# Minibinder variants against Pleurotolysin A

The target is Pleurotolysin A from Coccidioides.

Target sequence: MGYQQWVIVKITNSTNKALKIANLRLMYGKIHREGNKDEEISADDVDSTEIAPNATYTLCTCGRSDSPSGAEVALQLMQEQAAVCTLYWDCPWGSKTNNFEVQDRNKQYVVSAEGWVREGGALGTAEVEVFKKG

Starting binder: QPNRTQEEREEAAMAGFLALLRRQPGAPPPTLAEIEERLARLLANARDPERREEMEEAFLEFVKDNAEFVVITPEEAEEVAAEAAARARALQ

Co-folded model of the target and the binder:
Amino acid sequence: MGYQQWVIVKITNSTNKALKIANLRLMYGKIHREGNKDEEISADDVDSTEIAPNATYTLCTCGRSDSPSGAEVALQLMQEQAAVCTLYWDCPWGSKTNNFEVQDRNKQYVVSAEGWVREGGALGTAEVEVFKKG
Amino acid sequence: QPNRTQEEREEAAMAGFLALLRRQPGAPPPTLAEIEERLARLLANARDPERREEMEEAFLEFVKDNAEFVVITPEEAEEVAAEAAARARALQ
Repeated sequence: MGYQQWVIVKITNSTNKALKIANLRLMYGKIHREGNKDEEISADDVDSTEIAPNATYTLCTCGRSDSPSGAEVALQLMQEQAAVCTLYWDCPWGSKTNNFEVQDRNKQYVVSAEGWVREGGALGTAEVEVFKKG
Repeated sequence: QPNRTQEEREEAAMAGFLALLRRQPGAPPPTLAEIEERLARLLANARDPERREEMEEAFLEFVKDNAEFVVITPEEAEEVAAEAAARARALQ
């Protein structure tokens, strides 16, 4: 069957300095090229990606076609020497309950995550936006 | 999101407010009164006074640090914050 467990995360950097993906952990599933779930991108190619000020980075993940697996991923967002937060998501195979969490929140930042779906299918697209308070 | 925590709801509300402040080409900016009213609602819905103070400070710091990209000056933000805080107390 096709890739029924999928998660797209769009990270918008609404700060005035670069935001960096760090410590990416792909626990289940794969990262793929936007628009092509068959074209896998290595986690190492995504780790350390910098998101320019006012830019949006799109990270696409899904389950693997050769086994009953969903997509479960964690990554840190960093800015300069500061940890901003951890993004965690789980779109499990066989379960209808998805989860998206913003963990380890740094008080100097505002991080929203909206648009994702908890029940009834793929987690869908999570729109993440990062602002710096001060 | 049926299982969102109060913290997640507050972060989303704050993010929406900060996004309102950014310049958008081709769109008329919000008025100071609209900004004040939106901030007052945000502060009134804060879970406790410490969080309210954090939200107020975040607004002021954001405007100061992003003056080139926002529709409100730091001086205007100080006035708006004072009025919004007073209005928020009246709404509770």

All structures and outcomes here are computed predictions, and none has been tested experimentally.

1. The first mutation is Phe62→Ser, in the binder's helix 3. Phe62 rests against target Phe131 and shares a backbone hydrogen bond with target Lys133. Computed binding goes down sharply, so the starting design remains the template. The variant cannot be placed reliably on the target. Serine could still make the backbone bond, which suggests that the missing ring is responsible.

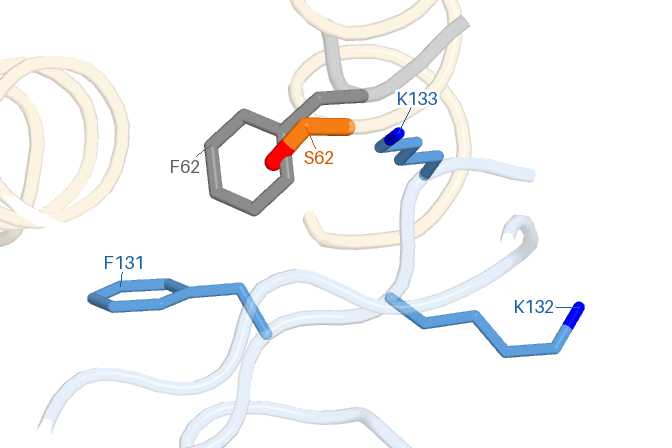
Phe62→Ser, with the old side chain in gray, the new one in orange, and target Phe131, Lys132 and Lys133 in blue. Only one of the repeated predictions is pictured each time, with dashes for its possible hydrogen bonds; the text goes by what most predictions agree on, which may be fewer bonds.

2. Ala19→Arg replaces a helix 1 residue that only grazes target Phe131. The modelled interaction gets much stronger, and this variant becomes the template. Arg19 forms a salt bridge with target Glu129, so the gain probably comes from pairing with a charge beyond alanine's reach.

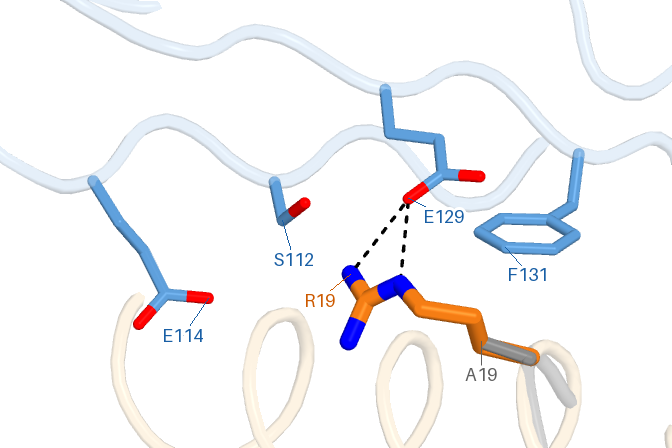
Ala19→Arg with target Ser112, Glu114, Glu129 and Phe131.

3. Gln1→Glu alters the binder's N-terminal residue, which has no consistent target contact in this template. The mutation is predicted to be tolerated, without benefit, and is not kept. Glu1 just brushes target Arg118, presumably too loosely for their opposite charges to matter.

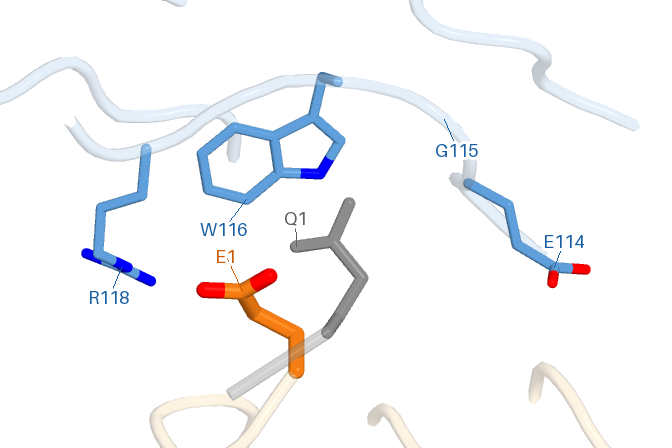
Gln1→Glu with target Glu114, Gly115, Trp116 and Arg118.

4. Ala15→Met lengthens a helix 1 side chain that sits against target Phe131. The modelled interface deteriorates severely, and alanine stays. No dependable binding arrangement emerges, probably because the helix lies too close to the target here to accommodate methionine.

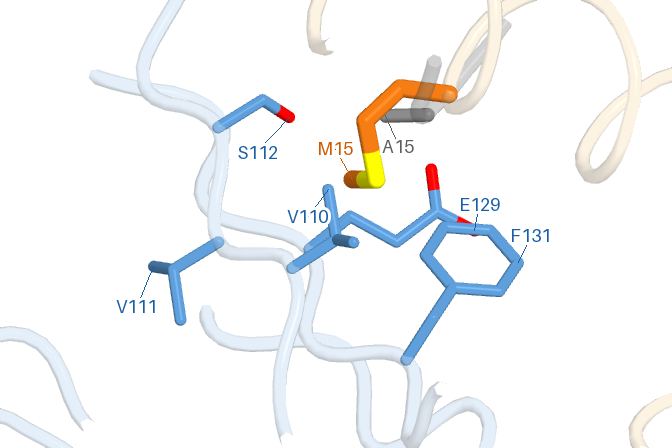
Ala15→Met with target Val110, Val111, Ser112, Glu129 and Phe131.

5. Ala15→Arg puts a long, charged side chain at the same contact with target Phe131. Computed binding goes down steeply, and the mutation is dropped. The binder's placement is again uncertain. Since a hydrophobic and a charged replacement fare alike, size is the likelier problem.

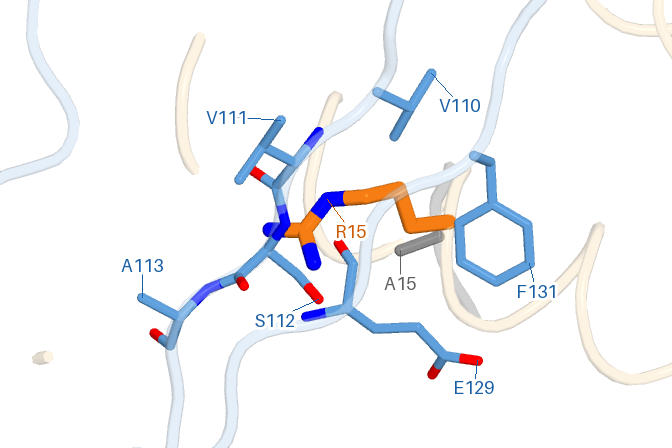
Ala15→Arg, laid onto the earlier design's pose, with target Val110, Ser112, Glu129 and Phe131.

6. Ala58→Phe enlarges a helix 3 residue that touches target Lys133. The modelled interface improves, and Phe58 joins the template. It lies against target Gln108, Tyr109, Val110, Lys132 and Lys133, plausibly filling space that alanine leaves empty. Nearby, binder Glu54 gains a salt bridge to target Lys107 and binder Glu57 meets target Lys133, while binder Arg22 loses contact with target Ser14.

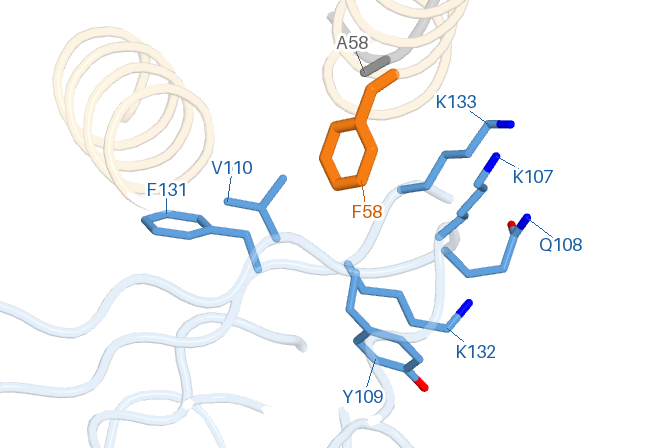
Ala58→Phe with target Lys107 to Val110 and Phe131 to Lys133.

7. Ala12→Arg changes a helix 1 residue lying against target Glu114. Computed binding is essentially unchanged, so Ala12 remains. Arg12 touches the same glutamate without forming a salt bridge. New salt bridges do link binder Arg4 to target Glu101 and binder Arg19 to target Glu114, but they bring no evident net benefit.

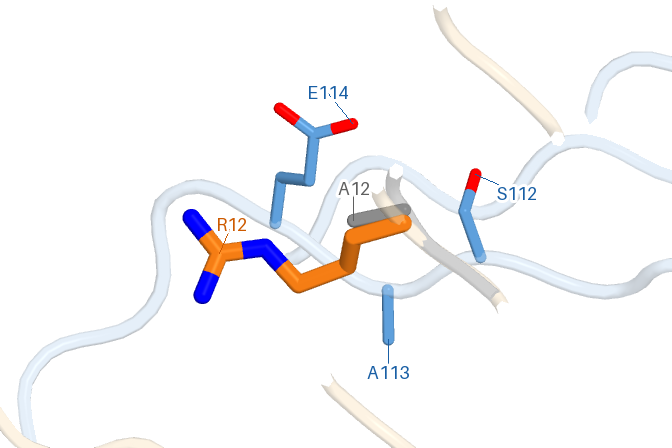
Ala12→Arg with target Ser112, Ala113 and Glu114.

8. Glu57→Gln neutralizes a helix 3 residue that leans on target Lys133 and forms a salt bridge with it. The modelled interaction holds about level, and the template is retained. Gln57 has no lasting target contact, and binder Phe58 loses touch with target Gln108. The bridge seems dispensable, perhaps because surrounding water competes for both charges.

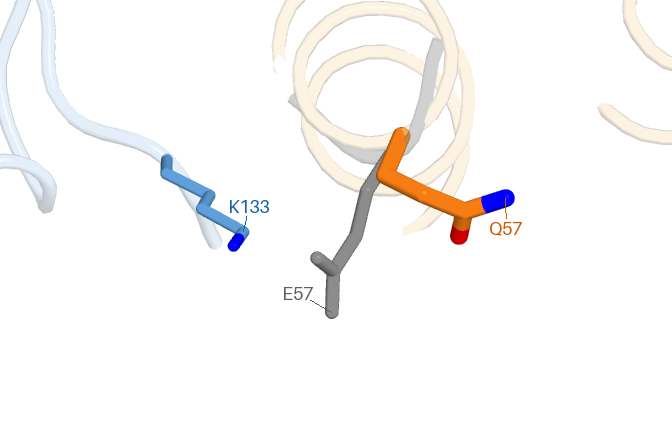
Glu57→Gln with target Lys133.

9. Met14→Val shortens a helix 1 side chain resting on target Val110. This is predicted to be damaging, and methionine stays. Val14 still reaches that residue. Binder Phe58 loses target Gln108, but it does so without penalty in trial 8, so the contacts explain little. Valine may cover the hydrophobic surface less fully, and its β-branching suits a helix less well.

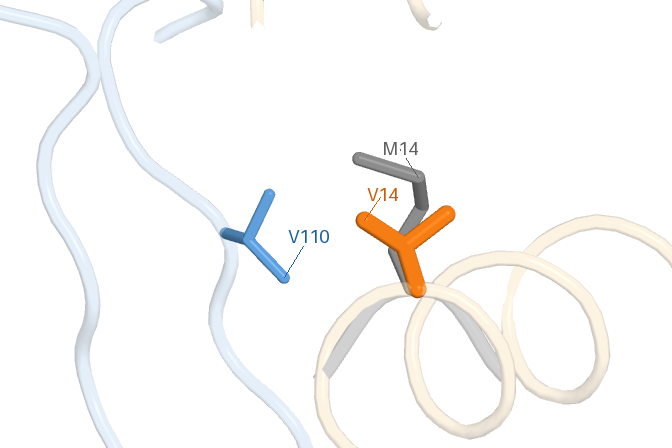
Met14→Val with target Val110.

10. Leu18→Ile reshapes a helix 1 residue that spans target Val110 and Phe131. The modelled interaction gets weaker, and leucine is retained. Ile18 keeps both contacts, but target Phe131 now meets binder Phe58 instead of Phe62, and Phe58 leaves target Gln108. Binder Arg19 gains polar contacts with target Ser112 and Glu114. Moving the branch point probably disturbs the hydrophobic fit more than these can offset.

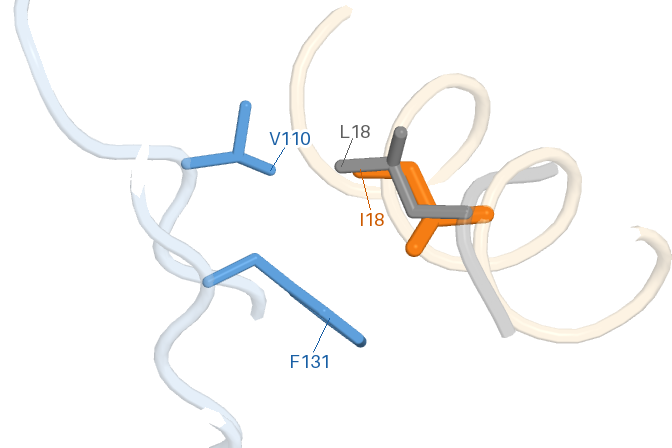
Leu18→Ile with target Val110 and Phe131.

11. Leu18→Val puts a smaller side chain at the same contact with target Val110 and Phe131. Computed binding goes down a long way, leaving the template unchanged. Val18 reaches only Phe131. Binder Arg19 and the Gln108 contact change as in trial 10, while binder Arg22 trades its hydrogen bond to target Asn54 for a salt bridge to target Glu129. Valine is apparently too short to span the hydrophobic pair.

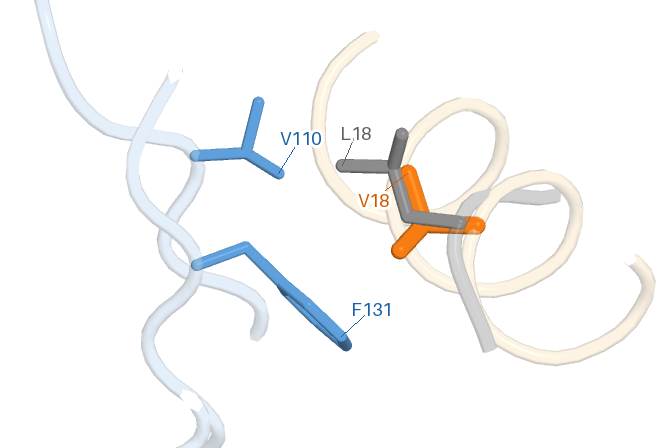
Leu18→Val with target Val110 and Phe131.

12. Asp65→Asn removes a charge from helix 3 where it touches target Gly134. The mutation is predicted to be advantageous and is carried forward. Asn65 keeps that contact, and binder Arg22 settles against target Ser14 again. Gly134 ends the modelled target chain, so the neutral amide may relieve repulsion from the terminal carboxylate, though the contacts do not establish this.

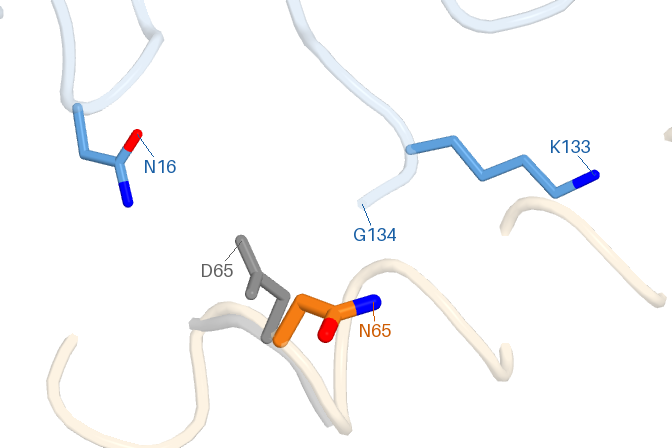
Asp65→Asn with target Asn16, Lys133 and Gly134.

13. Ala15→Phe introduces an aromatic ring where alanine meets target Phe131. It is predicted to be highly damaging and is set aside. The binder has no well-defined position on the target. As with methionine and arginine, crowding is the likely cause, whatever the potential for ring stacking.

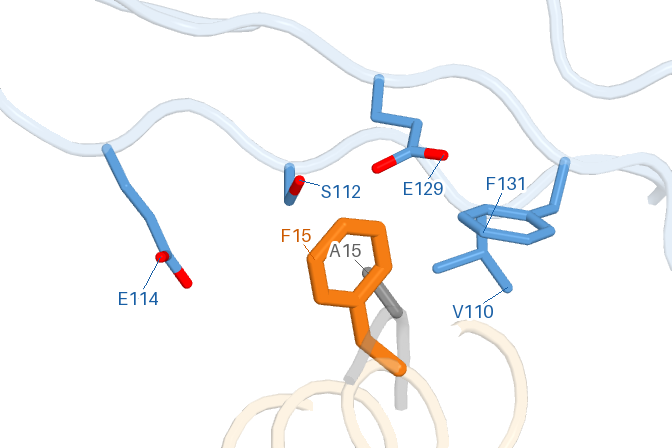
Ala15→Phe with target Val110, Ser112, Glu114, Glu129 and Phe131.

14. Glu54→Asp shortens the helix 3 side chain that forms a salt bridge with target Lys107. Computed binding hardly moves, and Glu54 stays. Asp54 preserves the bridge, suggesting that either length serves. Elsewhere, binder Gln1 gains a hydrogen bond to the backbone of target Trp116, while binder Arg4 and Arg22 release target Glu114 and Ser14, respectively.

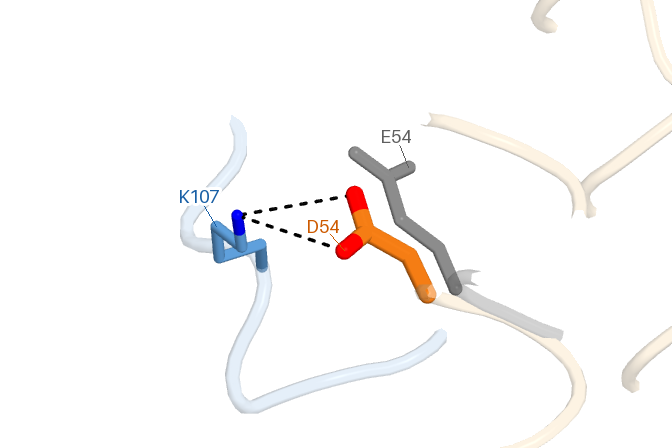
Glu54→Asp with target Lys107.

15. Ala12→Arg returns on the template carrying Asn65, where alanine still touches target Glu114. The modelled interface is about as good as before, and the mutation is not adopted. Arg12 keeps the contact. Binder Arg19 takes over from Arg4 in pairing with target Glu114 and also touches target Phe131, while binder Arg22 leaves target Ser14. These exchanges may simply cancel.

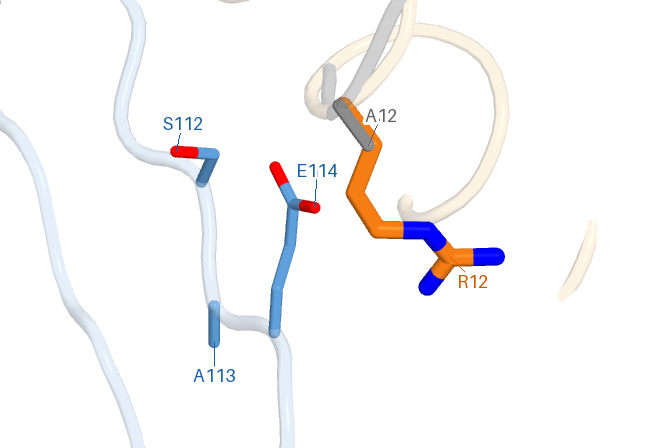
Ala12→Arg with target Ser112, Ala113 and Glu114.

16. Leu18→Phe places a ring where leucine contacts target Val110 and Phe131. The modelled interface deteriorates, so Leu18 remains. Despite its size, Phe18 touches only Phe131. Together with the isoleucine and valine results, this suggests that the site selects for shape as well as hydrophobicity.

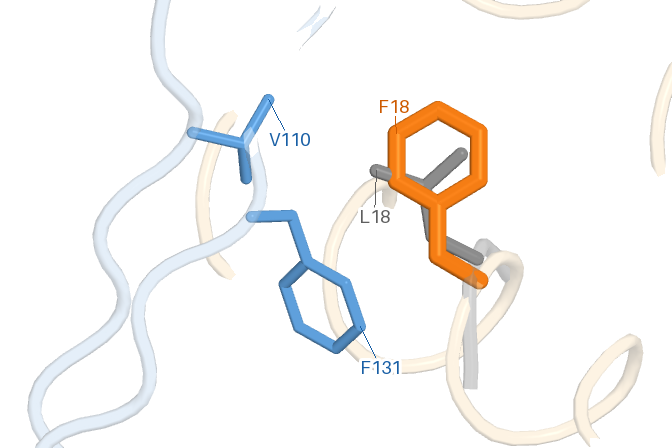
Leu18→Phe with target Val110 and Phe131.

17. Phe58→Val trims the helix 3 residue that contacts target Gln108, Tyr109, Val110, Lys132 and Lys133. The modelled interaction gets far weaker, and Phe58 is kept. Val58 touches only Lys133, and binder Glu54 and Glu57 lose their salt bridges. New contacts from binder Arg22 to target Phe131 and binder Phe69 to target Asn16 do not compensate. The ring probably both fills this surface and positions the neighbouring side chains.

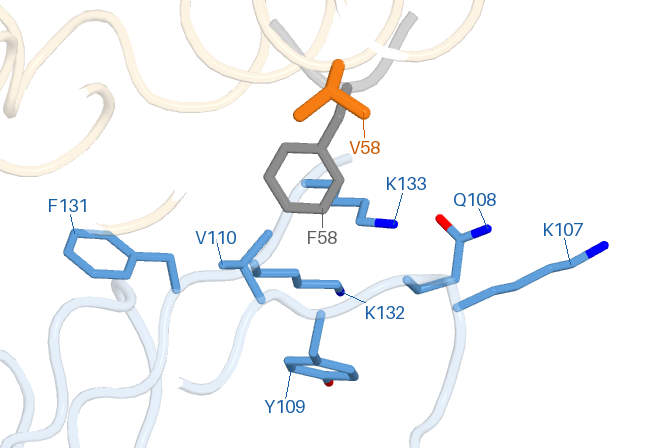
Phe58→Val with target Lys107 to Val110 and Phe131 to Lys133.

The best design overall carries Ala19→Arg/Ala58→Phe/Asp65→Asn. Its computed binding is far stronger than that of the starting binder, and its interface is predicted with confidence.

Final binder: QPNRTQEEREEAAMAGFLRLLRRQPGAPPPTLAEIEERLARLLANARDPERREEMEEFFLEFVKNNAEFVVITPEEAEEVAAEAAARARALQ

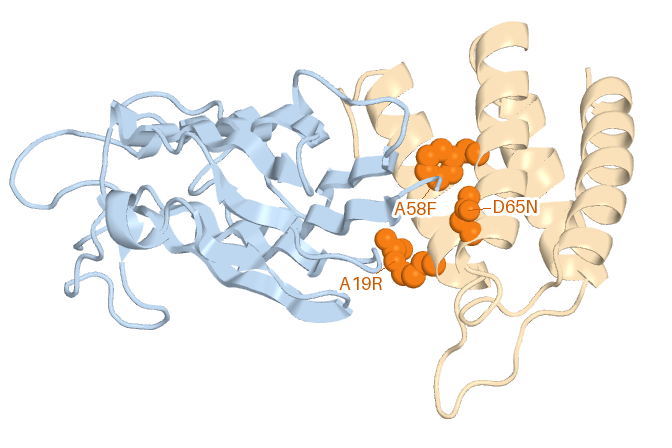
The final complex, with the target in pale blue, the binder in pale orange, and side chains that differ from the start as orange spheres.

The predictions favor a close hydrophobic fit over the target strands bearing Val110 and Phe131. On binder helix 1, that means methionine at 14, a small alanine at 15 and leucine at 18. On helix 3, it means phenylalanines at 58 and 62, with the backbone of 62 hydrogen-bonded to target Lys133.

Around this core, they favor arginine at binder position 19, paired with target Glu129, and neutral asparagine at 65, beside target Gly134. Binder Glu11 also engages target Arg105 and the backbone of Val111, although no trial tests its importance. The substitutions tried at binder positions 1, 12, 54 and 57 make little predicted difference.

The changes to avoid in the binder are added bulk at 15, valine at 14, β-branched or aromatic residues at 18, and loss of either ring at 58 or 62. In these models, extra polar contacts do not make up for a poorer hydrophobic fit.